# Tuning a minibinder against a glycine zipper protein

Our target is the glycine zipper 2TM domain-containing protein from Flavobacteriales.

Target sequence: MATKNQKLFGSIAGAAAGGAGAHYWAKNNENIDEKDVIWYTLGGALLGALTGYGVACLLGSPNDTVNYTHYNKKKRVYEGIAYEHRFDTRQTEHKASGKVFTRVVKDKPKTRSEALKLEKERILKYKPINNIQHNT

Starting binder: ESIDEDDLDYYARGLRRGGRYYVYVDEDEAAAASSAASSLRAFRSSSGDWYYYEPTSPEALRALLDLDDDA

This is the structural model for those sequences.
Amino acid sequence: MATKNQKLFGSIAGAAAGGAGAHYWAKNNENIDEKDVIWYTLGGALLGALTGYGVACLLGSPNDTVNYTHYNKKKRVYEGIAYEHRFDTRQTEHKASGKVFTRVVKDKPKTRSEALKLEKERILKYKPINNIQHNT
Amino acid sequence: ESIDEDDLDYYARGLRRGGRYYVYVDEDEAAAASSAASSLRAFRSSSGDWYYYEPTSPEALRALLDLDDDA
């Protein structure tokens, strides 16, 4: 019975800490649109509440991953991620696979979780031809 | 044909929030990129296959992304 109150208190404290930490991080992160900060705040609060048992390390994940966008001339053709230390090699692999692109926009490093979320959002929004298999 | 204005708006908002972006161009476009963004210094990628720029203003970013696509 005391363990229920301890779990509830841990979940509440975790939600407050996770929400505040995610808020500050998202608000200060140049790669996150201001209108999206609330979603990271809510996600941080949720993760904090769930981590009454030890998931706190998710908020401390290293900023080692970049998002990038391939343009063929002025057309967005691919959305991807890479570890920053592999970014140059990854572009060489893309060229070797026969992909056609002339410009790449890379952003500042972020956590892998954040990069995956942003990559998915960009693919779903823009449906770049090199991310989508054409079956028609 | 122009770069999508939604893309430029996205990058411009990122820049105002302290974001940093790096625009890589292949060697064939390096002369055009240097001309279009003459106030920016070009750097060479560690592989040597690319030149890249760090635009810090929306105008510089537009200049790099709206390069003339004449062949």

Every gain, loss or tie you will meet here, like every structure, is computed rather than measured.

## The first helix and its neighbours

Trial 1 makes three binder mutations: G14->N, G18->K and V25->I. Neither glycine has a lasting target contact, and V25 only grazes target T102 and R103. The variant ranks far lower, and the model cannot place it reliably. Perhaps the fold needs a glycine, but we cannot separate the three changes.

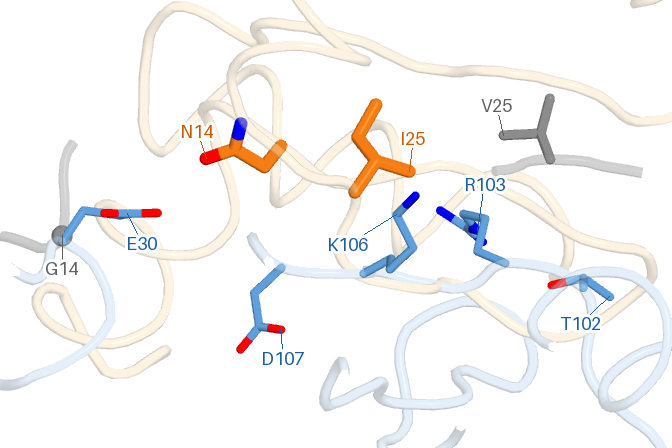
V25->I and G14->N are overlaid on the earlier pose near target T102, R103, K106 and D107, with old side chains gray, new ones orange and target residues blue. In every panel, a dashed line is a polar contact in that particular model; only those that persist from model to model count as bonds in the text.

Trial 2 is Y10->D, in the first helix, where the tyrosine hydrogen-bonds to target R122. The modelled interface improves. The aspartate forms a salt bridge with target K125 and a hydrogen bond with target Y126, so a negative charge probably suits this basic patch. This becomes the parent sequence, the one we build on.

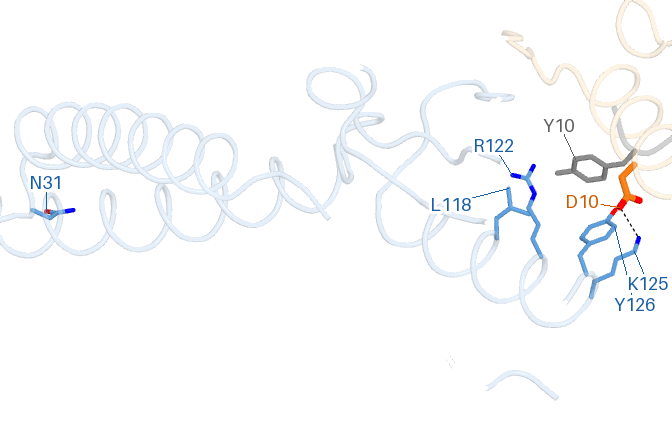
Y10->D is shown with target R122, K125 and Y126.

## The N-terminal loop and the strand edge

Trial 3 combines E1->D, D6->A and D68->L. The backbone of E1 hydrogen-bonds to target K74, D6 brushes target Y126, and D68, in the tail, has no regular partner. The set is predicted to destabilize the complex greatly. L68 settles against target R103, but binder I3 and L65 lose their packing against target K74 and Y71, respectively, which may outweigh that gain.

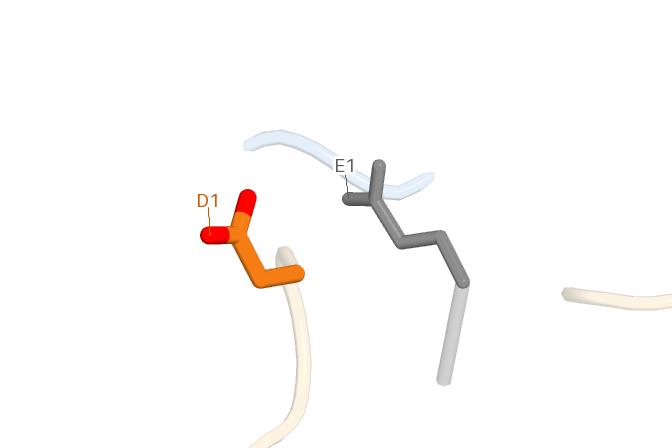
E1->D is shown with the old binder overlaid on the new pose and no target residue nearby.

Trial 4 takes E1->D alone, shortening the residue whose backbone binds target K74. The ranking hardly moves, and we keep the parent sequence. That hydrogen bond survives, presumably because it needs no particular side chain length. So this mutation alone does not explain trial 3.

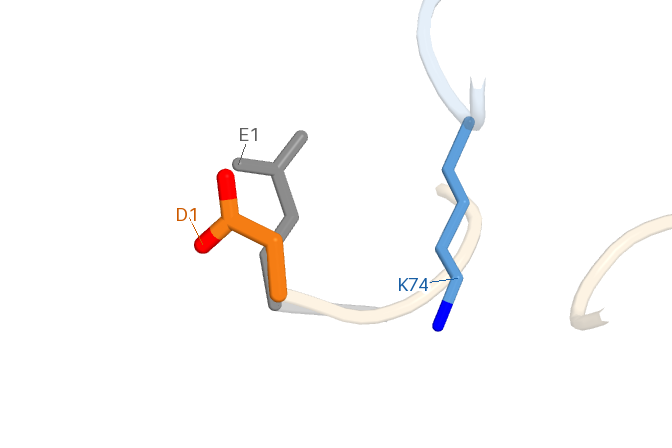
E1->D appears beside target K74.

Trial 5 joins E1->D to I3->L and V23->A. Near E1 and its backbone bond, I3 rests against target Y71 and K74, while V23, on the first strand, skims target V104 and V105. By the model, this variant is far less likely to bind. No dependable pose emerges; altered branching at position 3 or lost bulk in the strand could be responsible.

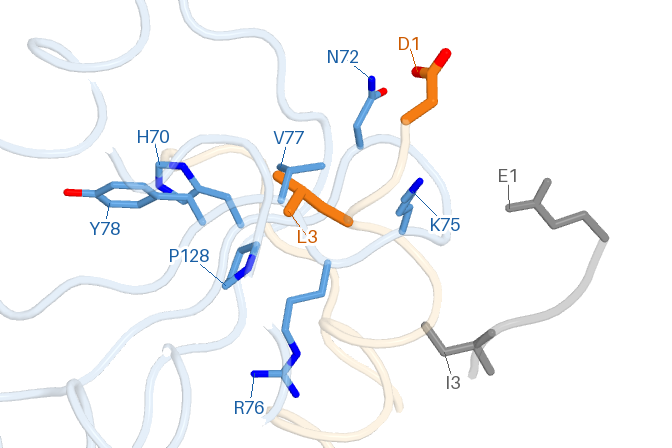
I3->L and E1->D are overlaid on the earlier pose near target N72, K75 and R76.

Trial 6 combines E1->D with D26->E and L67->T. On the strand, D26 scarcely reaches target K95 and T102. L67, in the third helix, leans on target R103 and, like E1, bonds to target K74 through its backbone. This variant ranks higher, and all three mutations enter the parent sequence.

E26 now forms a salt bridge with target K95 and lies against T102, while T67 hydrogen-bonds to target R103. Binder D9 also gains a salt bridge to target K125. A longer acid and a hydroxyl plausibly suit these basic residues, although neither change is tested alone.

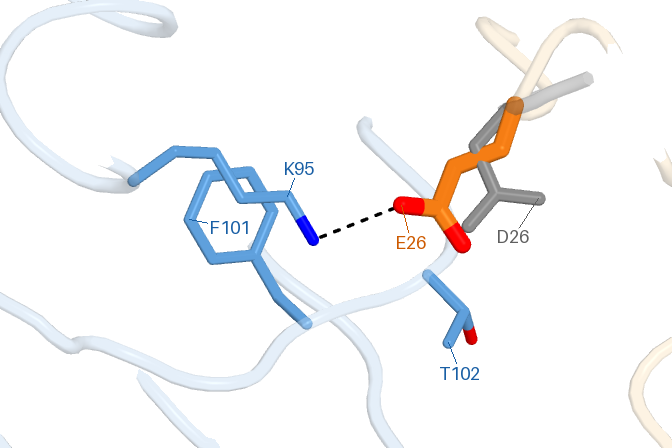
D26->E is shown with target K95, F101 and T102.

## Around target Y71 and R122

Trial 7 brings I3->M, Y11->F and L65->N. I3 and L65 both touch target Y71. Y11, in the first helix, hydrogen-bonds to target T69 and R122 and nestles against them, R76 and V105. The modelled interface deteriorates sharply, leaving no trustworthy pose. Losing the tyrosine hydroxyl or disturbing the hydrophobic packing could each contribute.

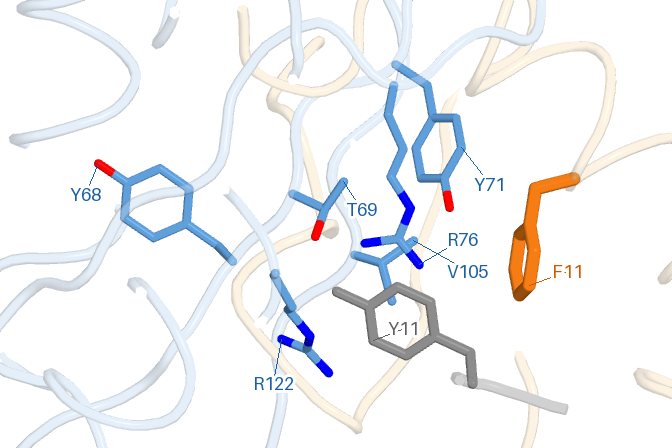
Y11->F is overlaid on the earlier pose among target T69, R76, V105 and R122.

In trial 8 we have D1->T, D9->N and Y11->P. D1 holds the backbone bond to target K74, D9 engages target K125 and Y126, and Y11 links target T69 and R122. The result ranks far below the parent sequence, with no reliable placement. Proline may distort the helix, and asparagine cannot keep a salt bridge.

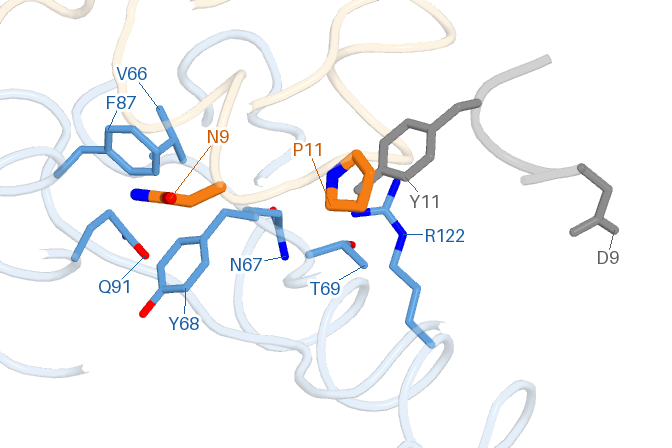
Y11->P and D9->N are overlaid on the earlier pose, with target Y68, T69 and R122.

Trial 9 makes just I3->S, replacing the side chain that lies against target Y71 and K74. Binding becomes much less likely, by the model. Serine finds no lasting contact, and binder D1 loses its bond to target K74. The isoleucine's hydrophobic bulk seems to anchor this loop.

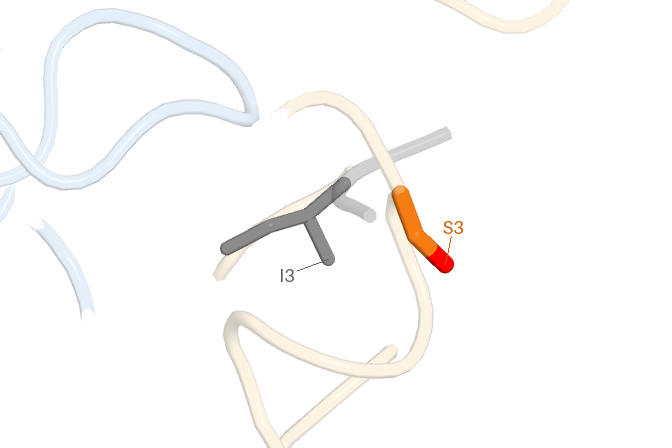
I3->S is shown with the old binder overlaid on the new pose and no target residue in range.

Trial 10 changes both ends with I3->T, D68->L and D70->A. I3 sits on target Y71 and K74, D68 by now hydrogen-bonds to target T102 and the backbone of K73 and K74, and D70 grazes those lysines. The variant ranks lower. T3 and A70 have no steady partners, and L68 keeps only packing against target R103. Lost anchoring and lost hydrogen bonds may both matter, though the contacts don't explain why the drop is milder than with serine.

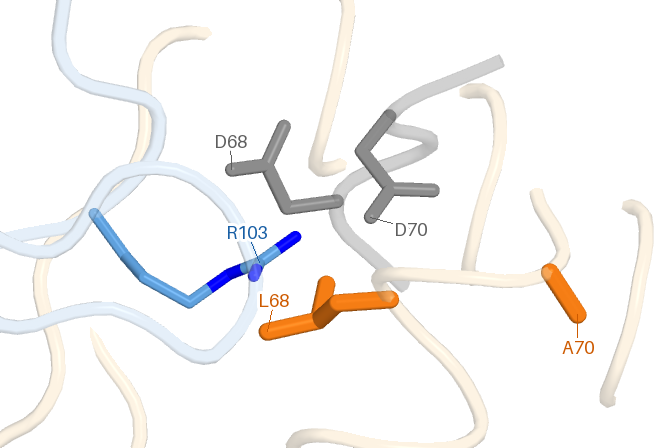
D68->L and D70->A are shown with target R103, the old binder overlaid on the new pose.

## From the first helix into the strand

Trial 11 is R20->N, in the loop before the strand, where arginine has only glancing contact with target K106, D107 and K108. The mutation is predicted to destabilize the complex severely, and no convincing pose remains. Such light contacts don't explain this; the arginine might support the binder's own shape.

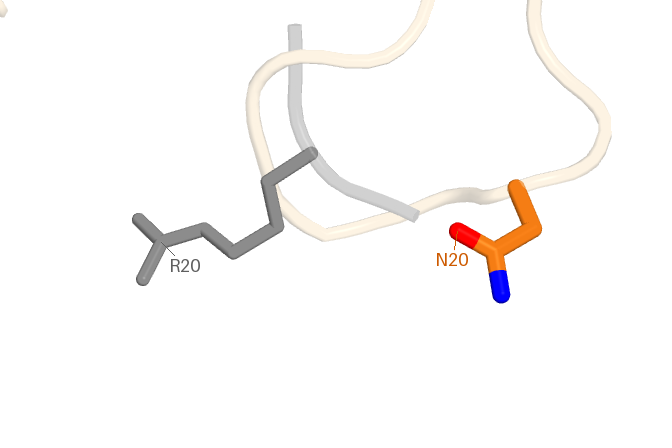
R20->N is overlaid on the earlier pose, with no target residue close enough to draw.

Trial 12 alters the helix with L8->E, D9->N and Y11->Q. L8 brushes target Y71 and R76, D9 pairs with target K125, and Y11 sits between target T69 and R122. We see the modelled interface deteriorate badly. N9 switches to target Y71 and R76, Q11 bonds to target T69 and Y71 but not R122, and binder I3 loses its packing. The new hydrogen bonds apparently cannot replace what is lost.

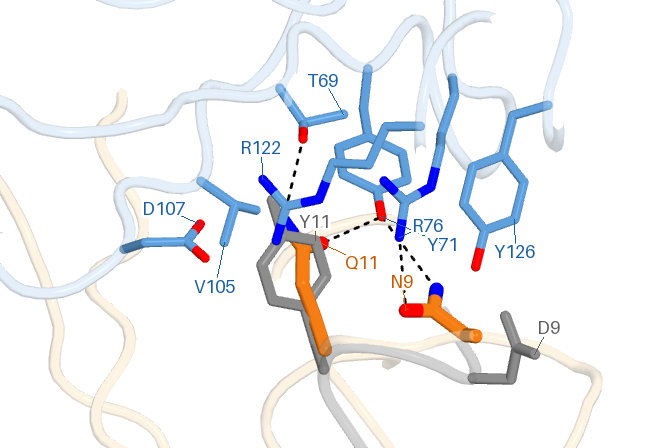
Y11->Q and D9->N are shown with target T69, Y71, R76 and R122.

Trial 13 tries Y11->D, Y22->Q and E26->S. Y11 contacts target T69 and R122, Y22 pairs backbones with target K106 and rests against it, and E26 bridges to target K95. This design ranks far lower and cannot be placed with confidence. Removing two rings and a salt bridge probably strips away too much support.

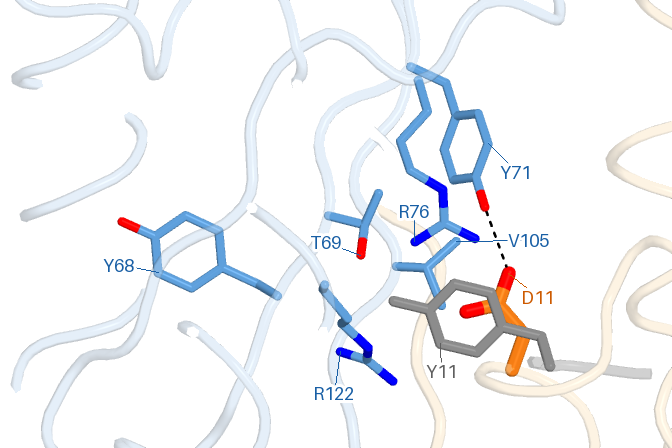
Y11->D appears among target T69, Y71, R76, V105 and R122.

Trial 14 is Y11->E alone, exchanging the ring that touches target R76, V105 and R122 for an acid. The model finds binding far less likely and offers no dependable pose. Despite the neighbouring arginines, charge seems a poor substitute for tyrosine's shape and hydroxyl.

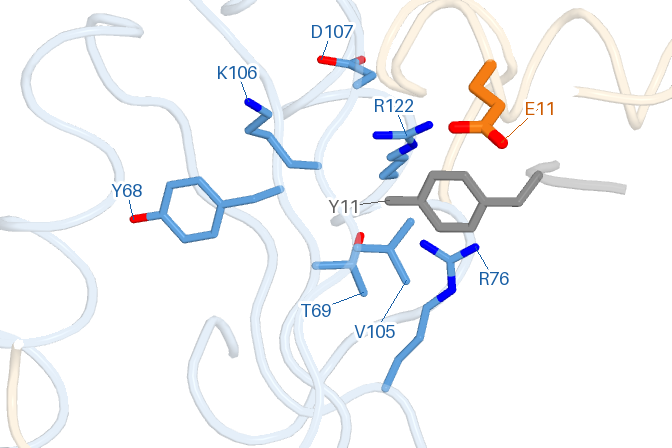
Y11->E is overlaid on the earlier pose near target T69, R76, V105 and R122.

## The patches at target K125 and K95

Trial 15 introduces D7->P, D9->R and D49->I. The backbone of D7 bonds to target Y71 and R76, D9 pairs with target K125, and loop residue D49 skims target T92. Together they are predicted to destabilize the complex strongly. P7 keeps the backbone bonds, but R9 has no steady partner, and binder D1 and I3 lose their contacts. Repulsion from target K125 or helix strain from proline may contribute.

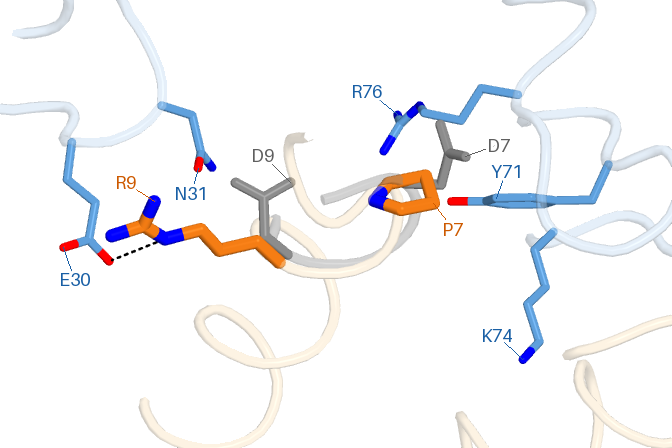
D7->P and D9->R are shown with target Y71, K74 and R76, the old binder overlaid on the new pose.

Trial 16 makes D6->E, E26->L and W50->F. D6 grazes target Y126, E26 pairs with target K95, and W50, on the second strand, covers target K95, F101, T102 and V104. The variant ranks far lower. E6 gains a backbone bond to target Y126, but L26 merely leans on K95, and F50 touches target Q91 and F101. The missing salt bridge and smaller ring are both plausible causes.

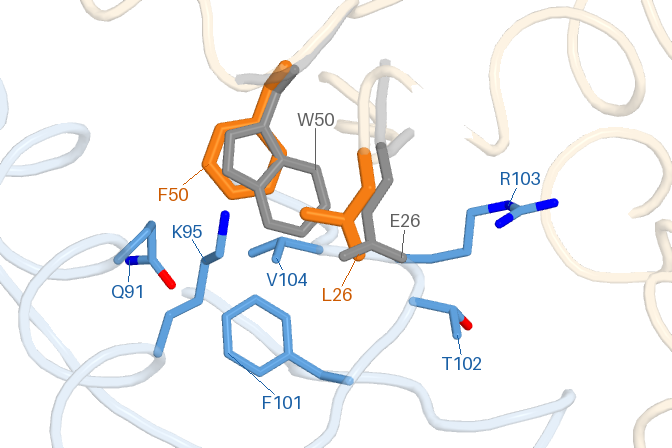
W50->F and E26->L are shown with target Q91, K95, F101, T102 and V104.

## The whole interface

The best design comes from trial 6. It carries E1->D, Y10->D, D26->E and L67->T, ranks far higher than the start, and has a confidently predicted interface.

Final binder: DSIDEDDLDDYARGLRRGGRYYVYVEEDEAAAASSAASSLRAFRSSSGDWYYYEPTSPEALRALLDTDDDA

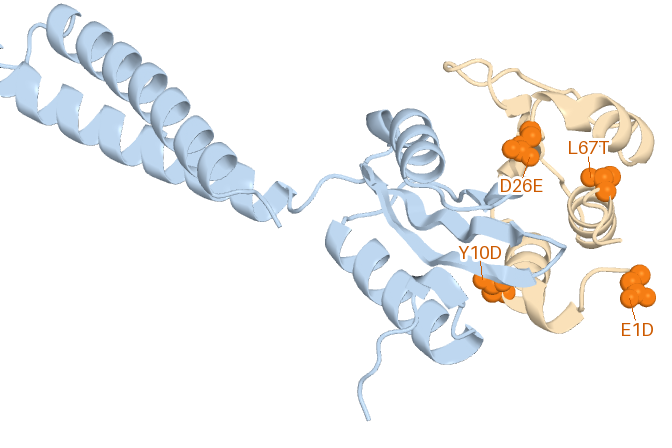
The final complex shows the target in pale blue, the binder in pale orange and the side chains changed from the start as orange spheres.

So what does this target want? The predictions favor a binder strand whose Y22 and Y24 pair with the backbone of target K106 and V104, with a large aromatic, W50, nearby. They favor a hydrophobic isoleucine at binder position 3, against target Y71 and K74, and tyrosine at 11, between target T69 and R122.

Around these anchors, they favor acids at binder positions 9, 10 and 26, facing target K125, R122 and K95, and polar side chains at 67 and 68, near target R103. Among these, only D10 shows its predicted benefit in isolation.

They argue against a small polar residue at binder position 3, an acid at 11 and asparagine in place of R20. Less directly, since the evidence comes from combined mutations, they also discourage giving up the negative charge at 9 or 26.